The target is a short-chain dehydrogenase from Bradyrhizobium.

Target sequence: MSGELRNCNVVITGASAGVGRAAAHRFARAGARVGLIARDADALNDVKGELEGLGGAGFVAPADVSNPDEVFAAADSIVRQFGPIDVWINDAMVTVFSPVWKTSRA

Starting nanobody, numbered sequentially: QVQLVESGGGLVQAGGSLRLSCAASGFTFPIYATYWYRQAPGKEREWVAAISPSDGSTEYADSVKGRFTISRDNAKNTVYLQMNSLKPEDTAVYYCYVLSSGAYWGQGTQVTVSA

All structures and binding outcomes here are computational predictions, and none has been measured.

Q: What do L99M and S101V, in the binder's CDR3, do to the starting design?

A: They are expected to reduce affinity. Neither sequence docks convincingly, so contacts cannot explain why. The starting design remains the parent sequence.

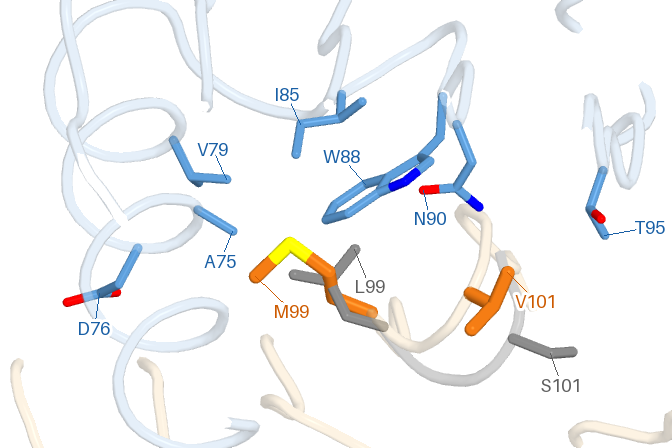
L99M and S101V near target Ile85, Trp88 and Asn90, with old side chains gray, new ones orange and target residues blue. Only one of the repeated predictions is pictured each time, with dashes for its possible hydrogen bonds; some don't hold up in repeat predictions, and the text doesn't count them.

Q: How does Y32R in CDR1 fare with S100Y in CDR3?

A: Predicted affinity is about unchanged. Adding a charge and moving an aromatic ring between loops still yields no reliable binding mode, and neither change is kept.

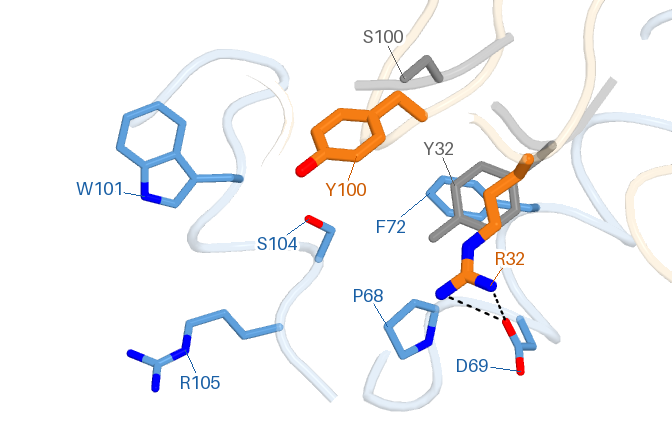
Y32R and S100Y with target Pro68, Asp69 and Phe72.

Q: What is the effect of P53T in CDR2?

A: This change is expected to enhance affinity, and it enters the parent sequence. The binder now adopts a credible pose, although its Thr53 makes no consistent target contact. Removing proline's backbone constraint may help the loop position its other residues.

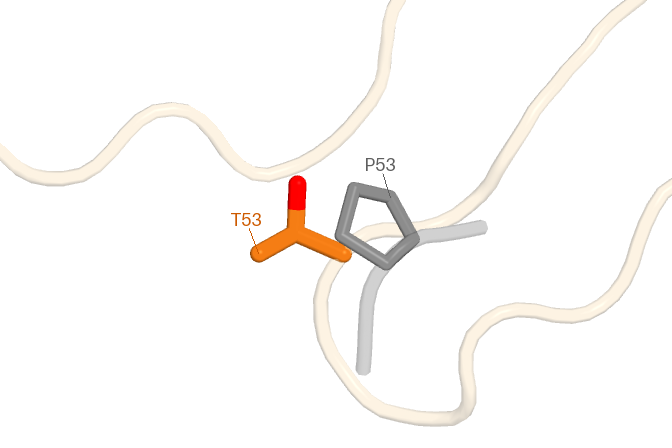
P53T, with no target residue close enough to draw.

Q: What follows from Y97S in CDR3?

A: Affinity is expected to fall sharply, so the binder keeps Tyr97. That tyrosine lies against target Val79 and Pro84 and hydrogen-bonds to the backbone of target Ile85. With serine the docking becomes uncertain, probably because so short a side chain cannot cover the nonpolar patch or reach that backbone.

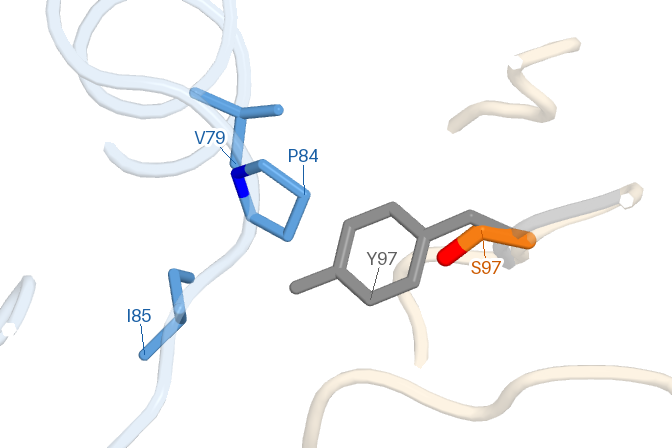
Y97S with target Val79, Pro84 and Ile85.

Q: What about E59Q in CDR2 plus S100I in CDR3?

A: The pair is expected to reduce affinity greatly and is dropped. Binder Glu59 forms a salt bridge with target Arg80, while binder Ser100 grazes target Phe72. The variant has no dependable pose. Losing the charge pair is a plausible cause, but the bulkier isoleucine could contribute.

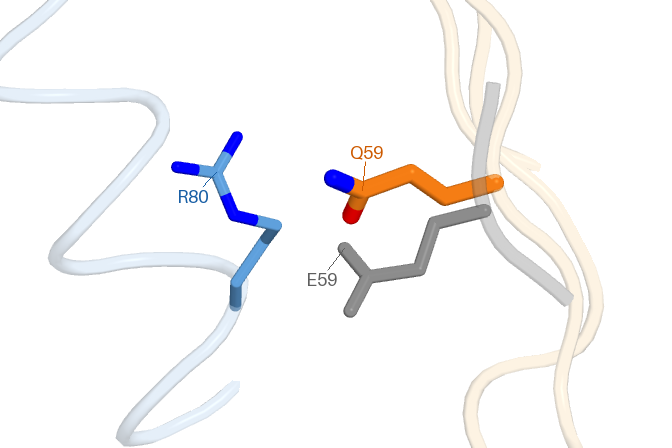
E59Q with target Arg80.

Q: How does the binder respond to Y32M in CDR1 and A103E in CDR3?

A: A large reduction in affinity is expected, so the parent sequence stands. Its Tyr32 rests against target Pro68, Asp69 and Phe72, hydrogen-bonding to Asp69, and its Ala103 meets target Phe97. The variant cannot be placed reliably, perhaps because it removes a ring from one nonpolar surface and brings a charge to another.

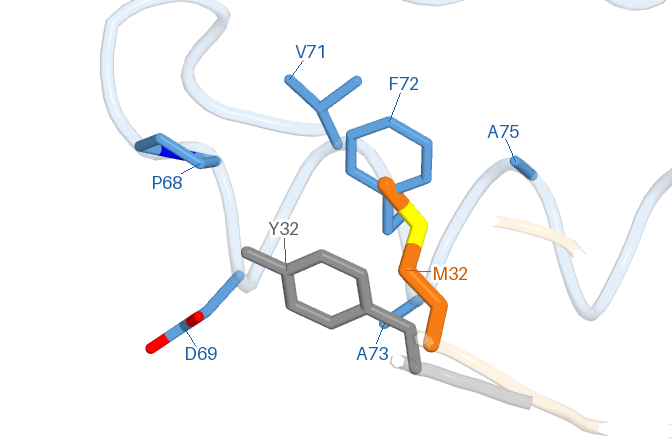
Y32M with target Pro68, Asp69 and Phe72.

Q: What happens with A33N in CDR1 and S52I in CDR2?

A: Together they are expected to enhance affinity, and both are carried forward. The old residues only brush target Asp76, with binder Ser52 also skimming target Arg80. Now binder Asn33 hydrogen-bonds to the backbone of target Phe72, and binder Ile52 packs against target Asp76. The longer side chains seem to reach this helix better.

The binder also shifts, bringing its Trp47 and Glu59 against target Arg80 and its Ser54 against target Asp69. Its Tyr32 lets go of Asp69, and its Tyr97 leaves target Val79.

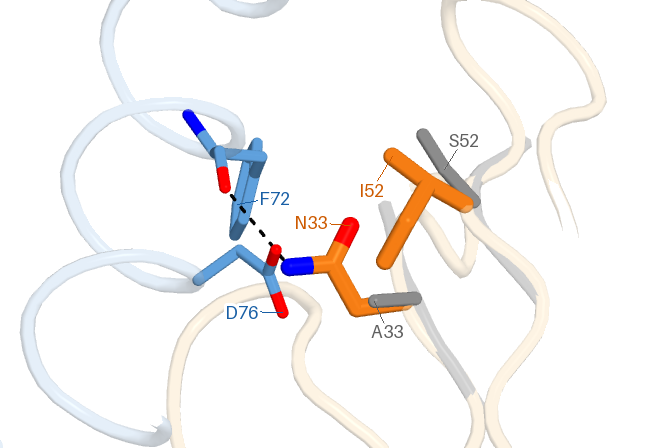
A33N and S52I with target Phe72 and Asp76.

Q: What does Y32F in CDR1 do on its own?

A: It is expected to reduce affinity and is not kept. Binder Tyr32 sits against target Pro68 and Phe72, whereas phenylalanine holds no lasting contact and the binder moves. The hydroxyl apparently matters, although it has no hydrogen bond to the target in the parent sequence to explain this.

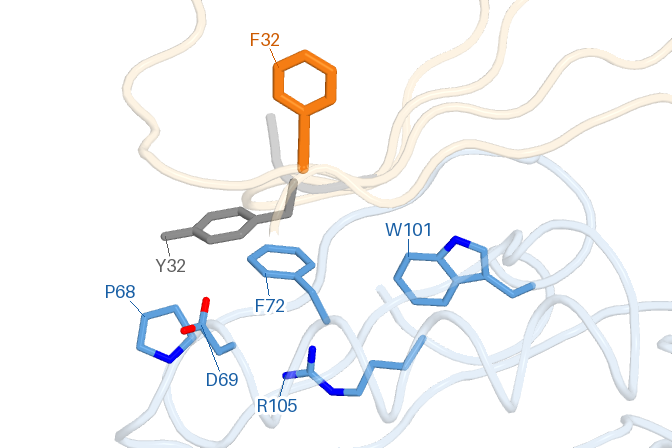
Y32F with target Pro68, Asp69 and Phe72.

Q: How do S100Y and G102M in CDR3 fare?

A: They are expected to reduce affinity substantially and are discarded. Binder Ser100 and Gly102 lightly touch target Phe72 and Trp88, respectively, and enlarging both leaves no trustworthy pose. The loop may lack room or need glycine's flexibility.

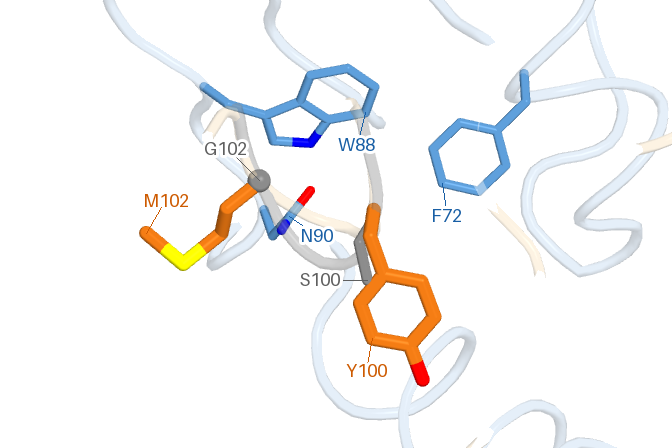
S100Y and G102M with target Phe72, Trp88 and Asn90.

Q: What comes of D55G and S57T in CDR2?

A: Enhanced affinity is expected, and both join the parent sequence. Neither position steadily contacts the target before or after, suggesting an indirect effect on loop shape. Binder Asn33 gains packing with target Phe72, and binder Thr53 with target Ala73. Binder Ser54 trades its packing against target Asp69 for a backbone hydrogen bond.

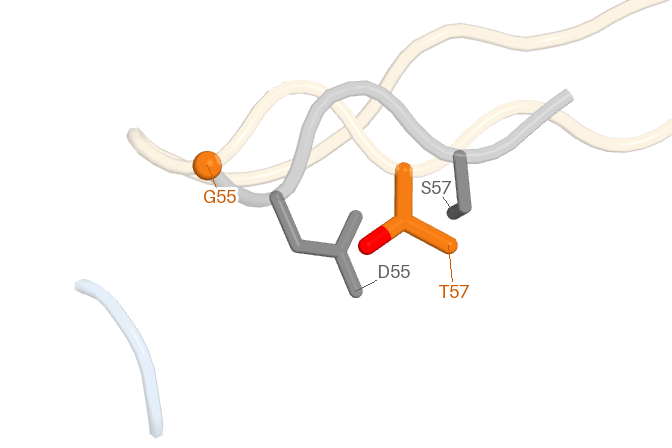
D55G and S57T, with no target residue near enough to show.

Q: What is the result of Y97L with S100V in CDR3?

A: This variant is expected to reduce affinity steeply and is set aside. In the parent sequence, Tyr97 contacts target Pro84 and hydrogen-bonds to the Ile85 backbone, while Ser100 grazes target Phe72. The variant finds no clear placement. Leucine's side chain cannot make that bond, which may matter, though valine's effect is not separated.

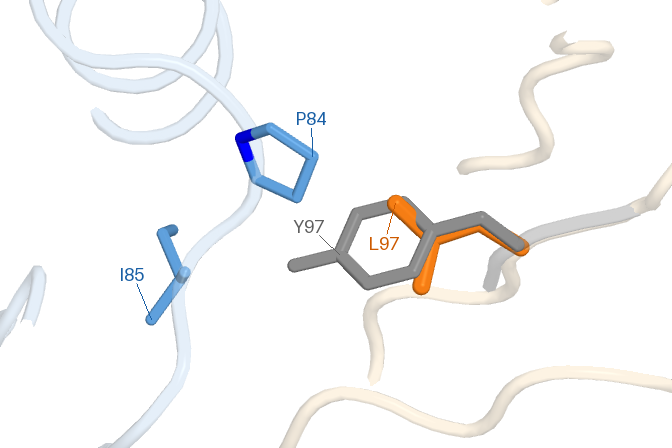
Y97L with target Pro84 and Ile85.

Q: What about T53L in CDR2 with S101W in CDR3?

A: These changes are expected to enhance affinity, and both are retained. Binder Ser101 touches target Phe97, but tryptophan instead lies against target Pro68, Val71 and Phe72 and makes a backbone hydrogen bond with Asn90. Binder Ala103 also gains contact with target Ile85.

Binder Leu53 gives up threonine's contacts with target Asp69 and Ala73, binder Tyr35 stops packing against target Asp76, and binder Ser54 swaps its backbone bond to Asp69 for packing. Covering a hydrophobic patch with the broad indole ring plausibly outweighs these losses.

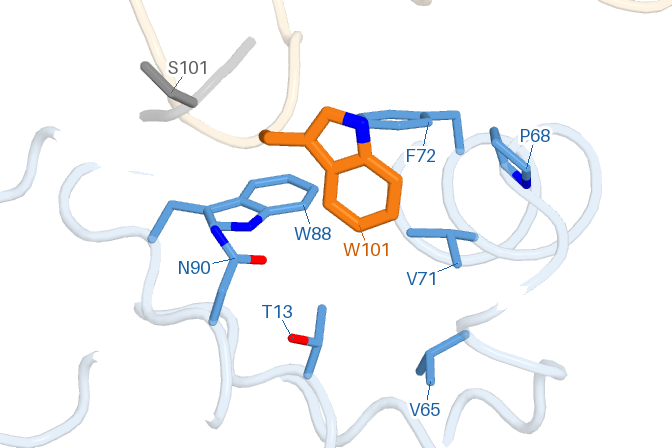
S101W with target Pro68, Val71, Phe72 and Asn90.

Q: How does F29S in CDR1 combine with W101G in CDR3?

A: The combination is expected to reduce affinity, leaving the parent sequence in place. Binder position 29 has no stable target contact either way. Binder Gly101 loses tryptophan's packing and hydrogen bond and merely brushes target Phe72. Binder Leu53 settles against target Asp69, Phe72 and Ala73, perhaps compensating in part.

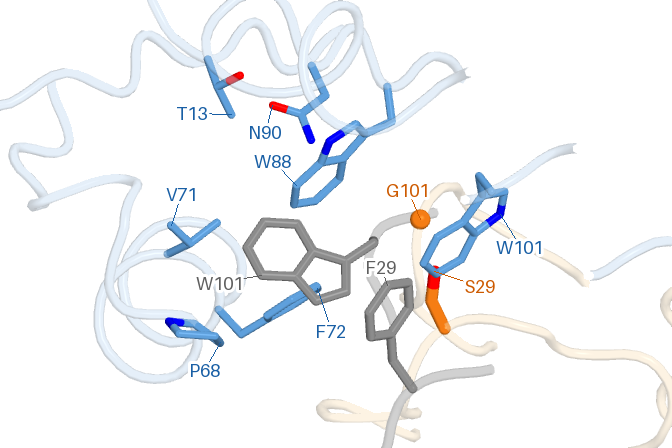
F29S and W101G with target Pro68, Val71, Phe72 and Asn90.

Q: What do Y32L in CDR1 and I52H in CDR2 do?

A: They are expected to reduce affinity markedly, and neither is adopted. Binder Leu32 keeps contact with target Phe72 but loses Pro68, while binder His52 meets target Asp76 as isoleucine does. The pose shifts, and binder Ser54 loses its hydrogen bond and packing with target Asp69. Either change could be responsible.

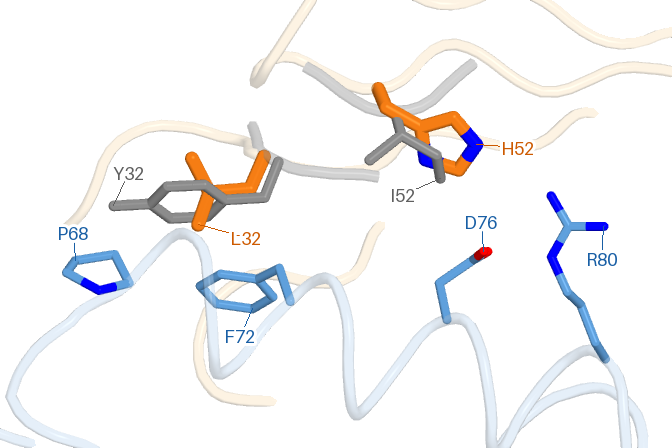
Y32L and I52H with target Pro68, Phe72 and Asp76.

Q: What is the effect of W101L and G102L in CDR3?

A: Much lower affinity is expected, so the variant is dropped. Neither leucine holds a target contact. Tryptophan's interactions disappear, along with glycine's light touch on target Trp88 and binder Ala103's contact with target Ile85, although binder Phe29 reaches target Phe72. Hydrophobicity alone seems insufficient in this loop.

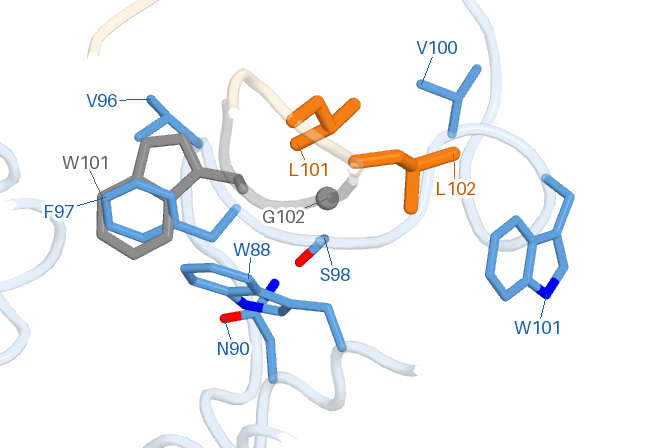
W101L and G102L with target Trp88, Asn90 and Phe97.

Q: How do L99D and Y104V in CDR3 fare?

A: They are expected to reduce affinity greatly and are not kept. Binder Leu99 nestles among target Phe72, Ile85 and Trp88, whereas binder Tyr104 has no persistent target contact. The variant no longer docks convincingly, most likely because burying aspartate's charge among nonpolar residues is costly.

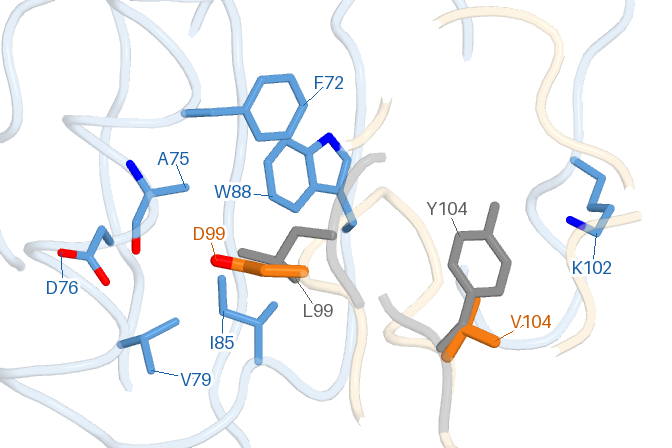
L99D and Y104V with target Phe72, Ile85 and Trp88.

The best design carries A33N, S52I, P53L (by way of threonine), D55G, S57T and S101W, which together are expected to enhance affinity greatly over the start.

Final sequence: QVQLVESGGGLVQAGGSLRLSCAASGFTFPIYNTYWYRQAPGKEREWVAAIILSGGTTEYADSVKGRFTISRDNAKNTVYLQMNSLKPEDTAVYYCYVLSWGAYWGQGTQVTVSA

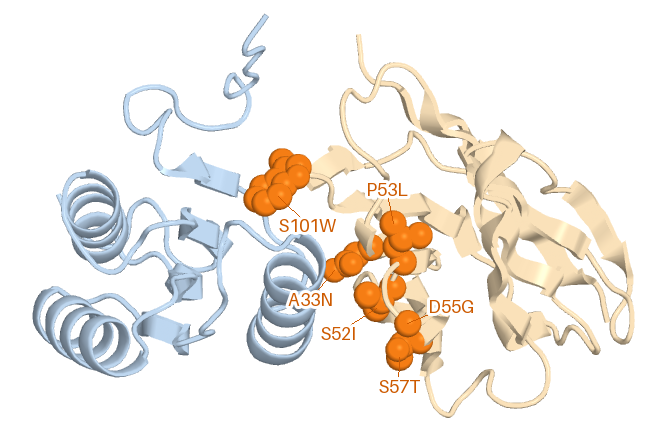
The final complex, with the target pale blue, the binder pale orange and side chains that differ from the start as orange spheres.

Against this target, the predictions favor well-shaped hydrophobic side chains in CDR3. Binder Trp101 covers target Pro68, Val71 and Phe72, and binder Leu99 fits against target Phe72, Ile85 and Trp88. Binder Tyr97 pairs a ring beside target Pro84 with a hydrogen bond to the Ile85 backbone.

Along the target helix, they favor binder Tyr32 against Pro68 and Phe72 and binder Ile52 against Asp76. Binder Asn33, Tyr35 and Ser54 supply hydrogen bonds to the target's Phe72 backbone, Asp76 and Asp69, respectively, and acidic binder Glu59 complements target Arg80.

The predictions disfavor replacing the binder's Tyr32 or Tyr97 once it is docked. On the weaker evidence of paired changes, they also argue against neutralizing binder position 59, charging 99, shrinking Trp101, or adding bulk at 100 and 102.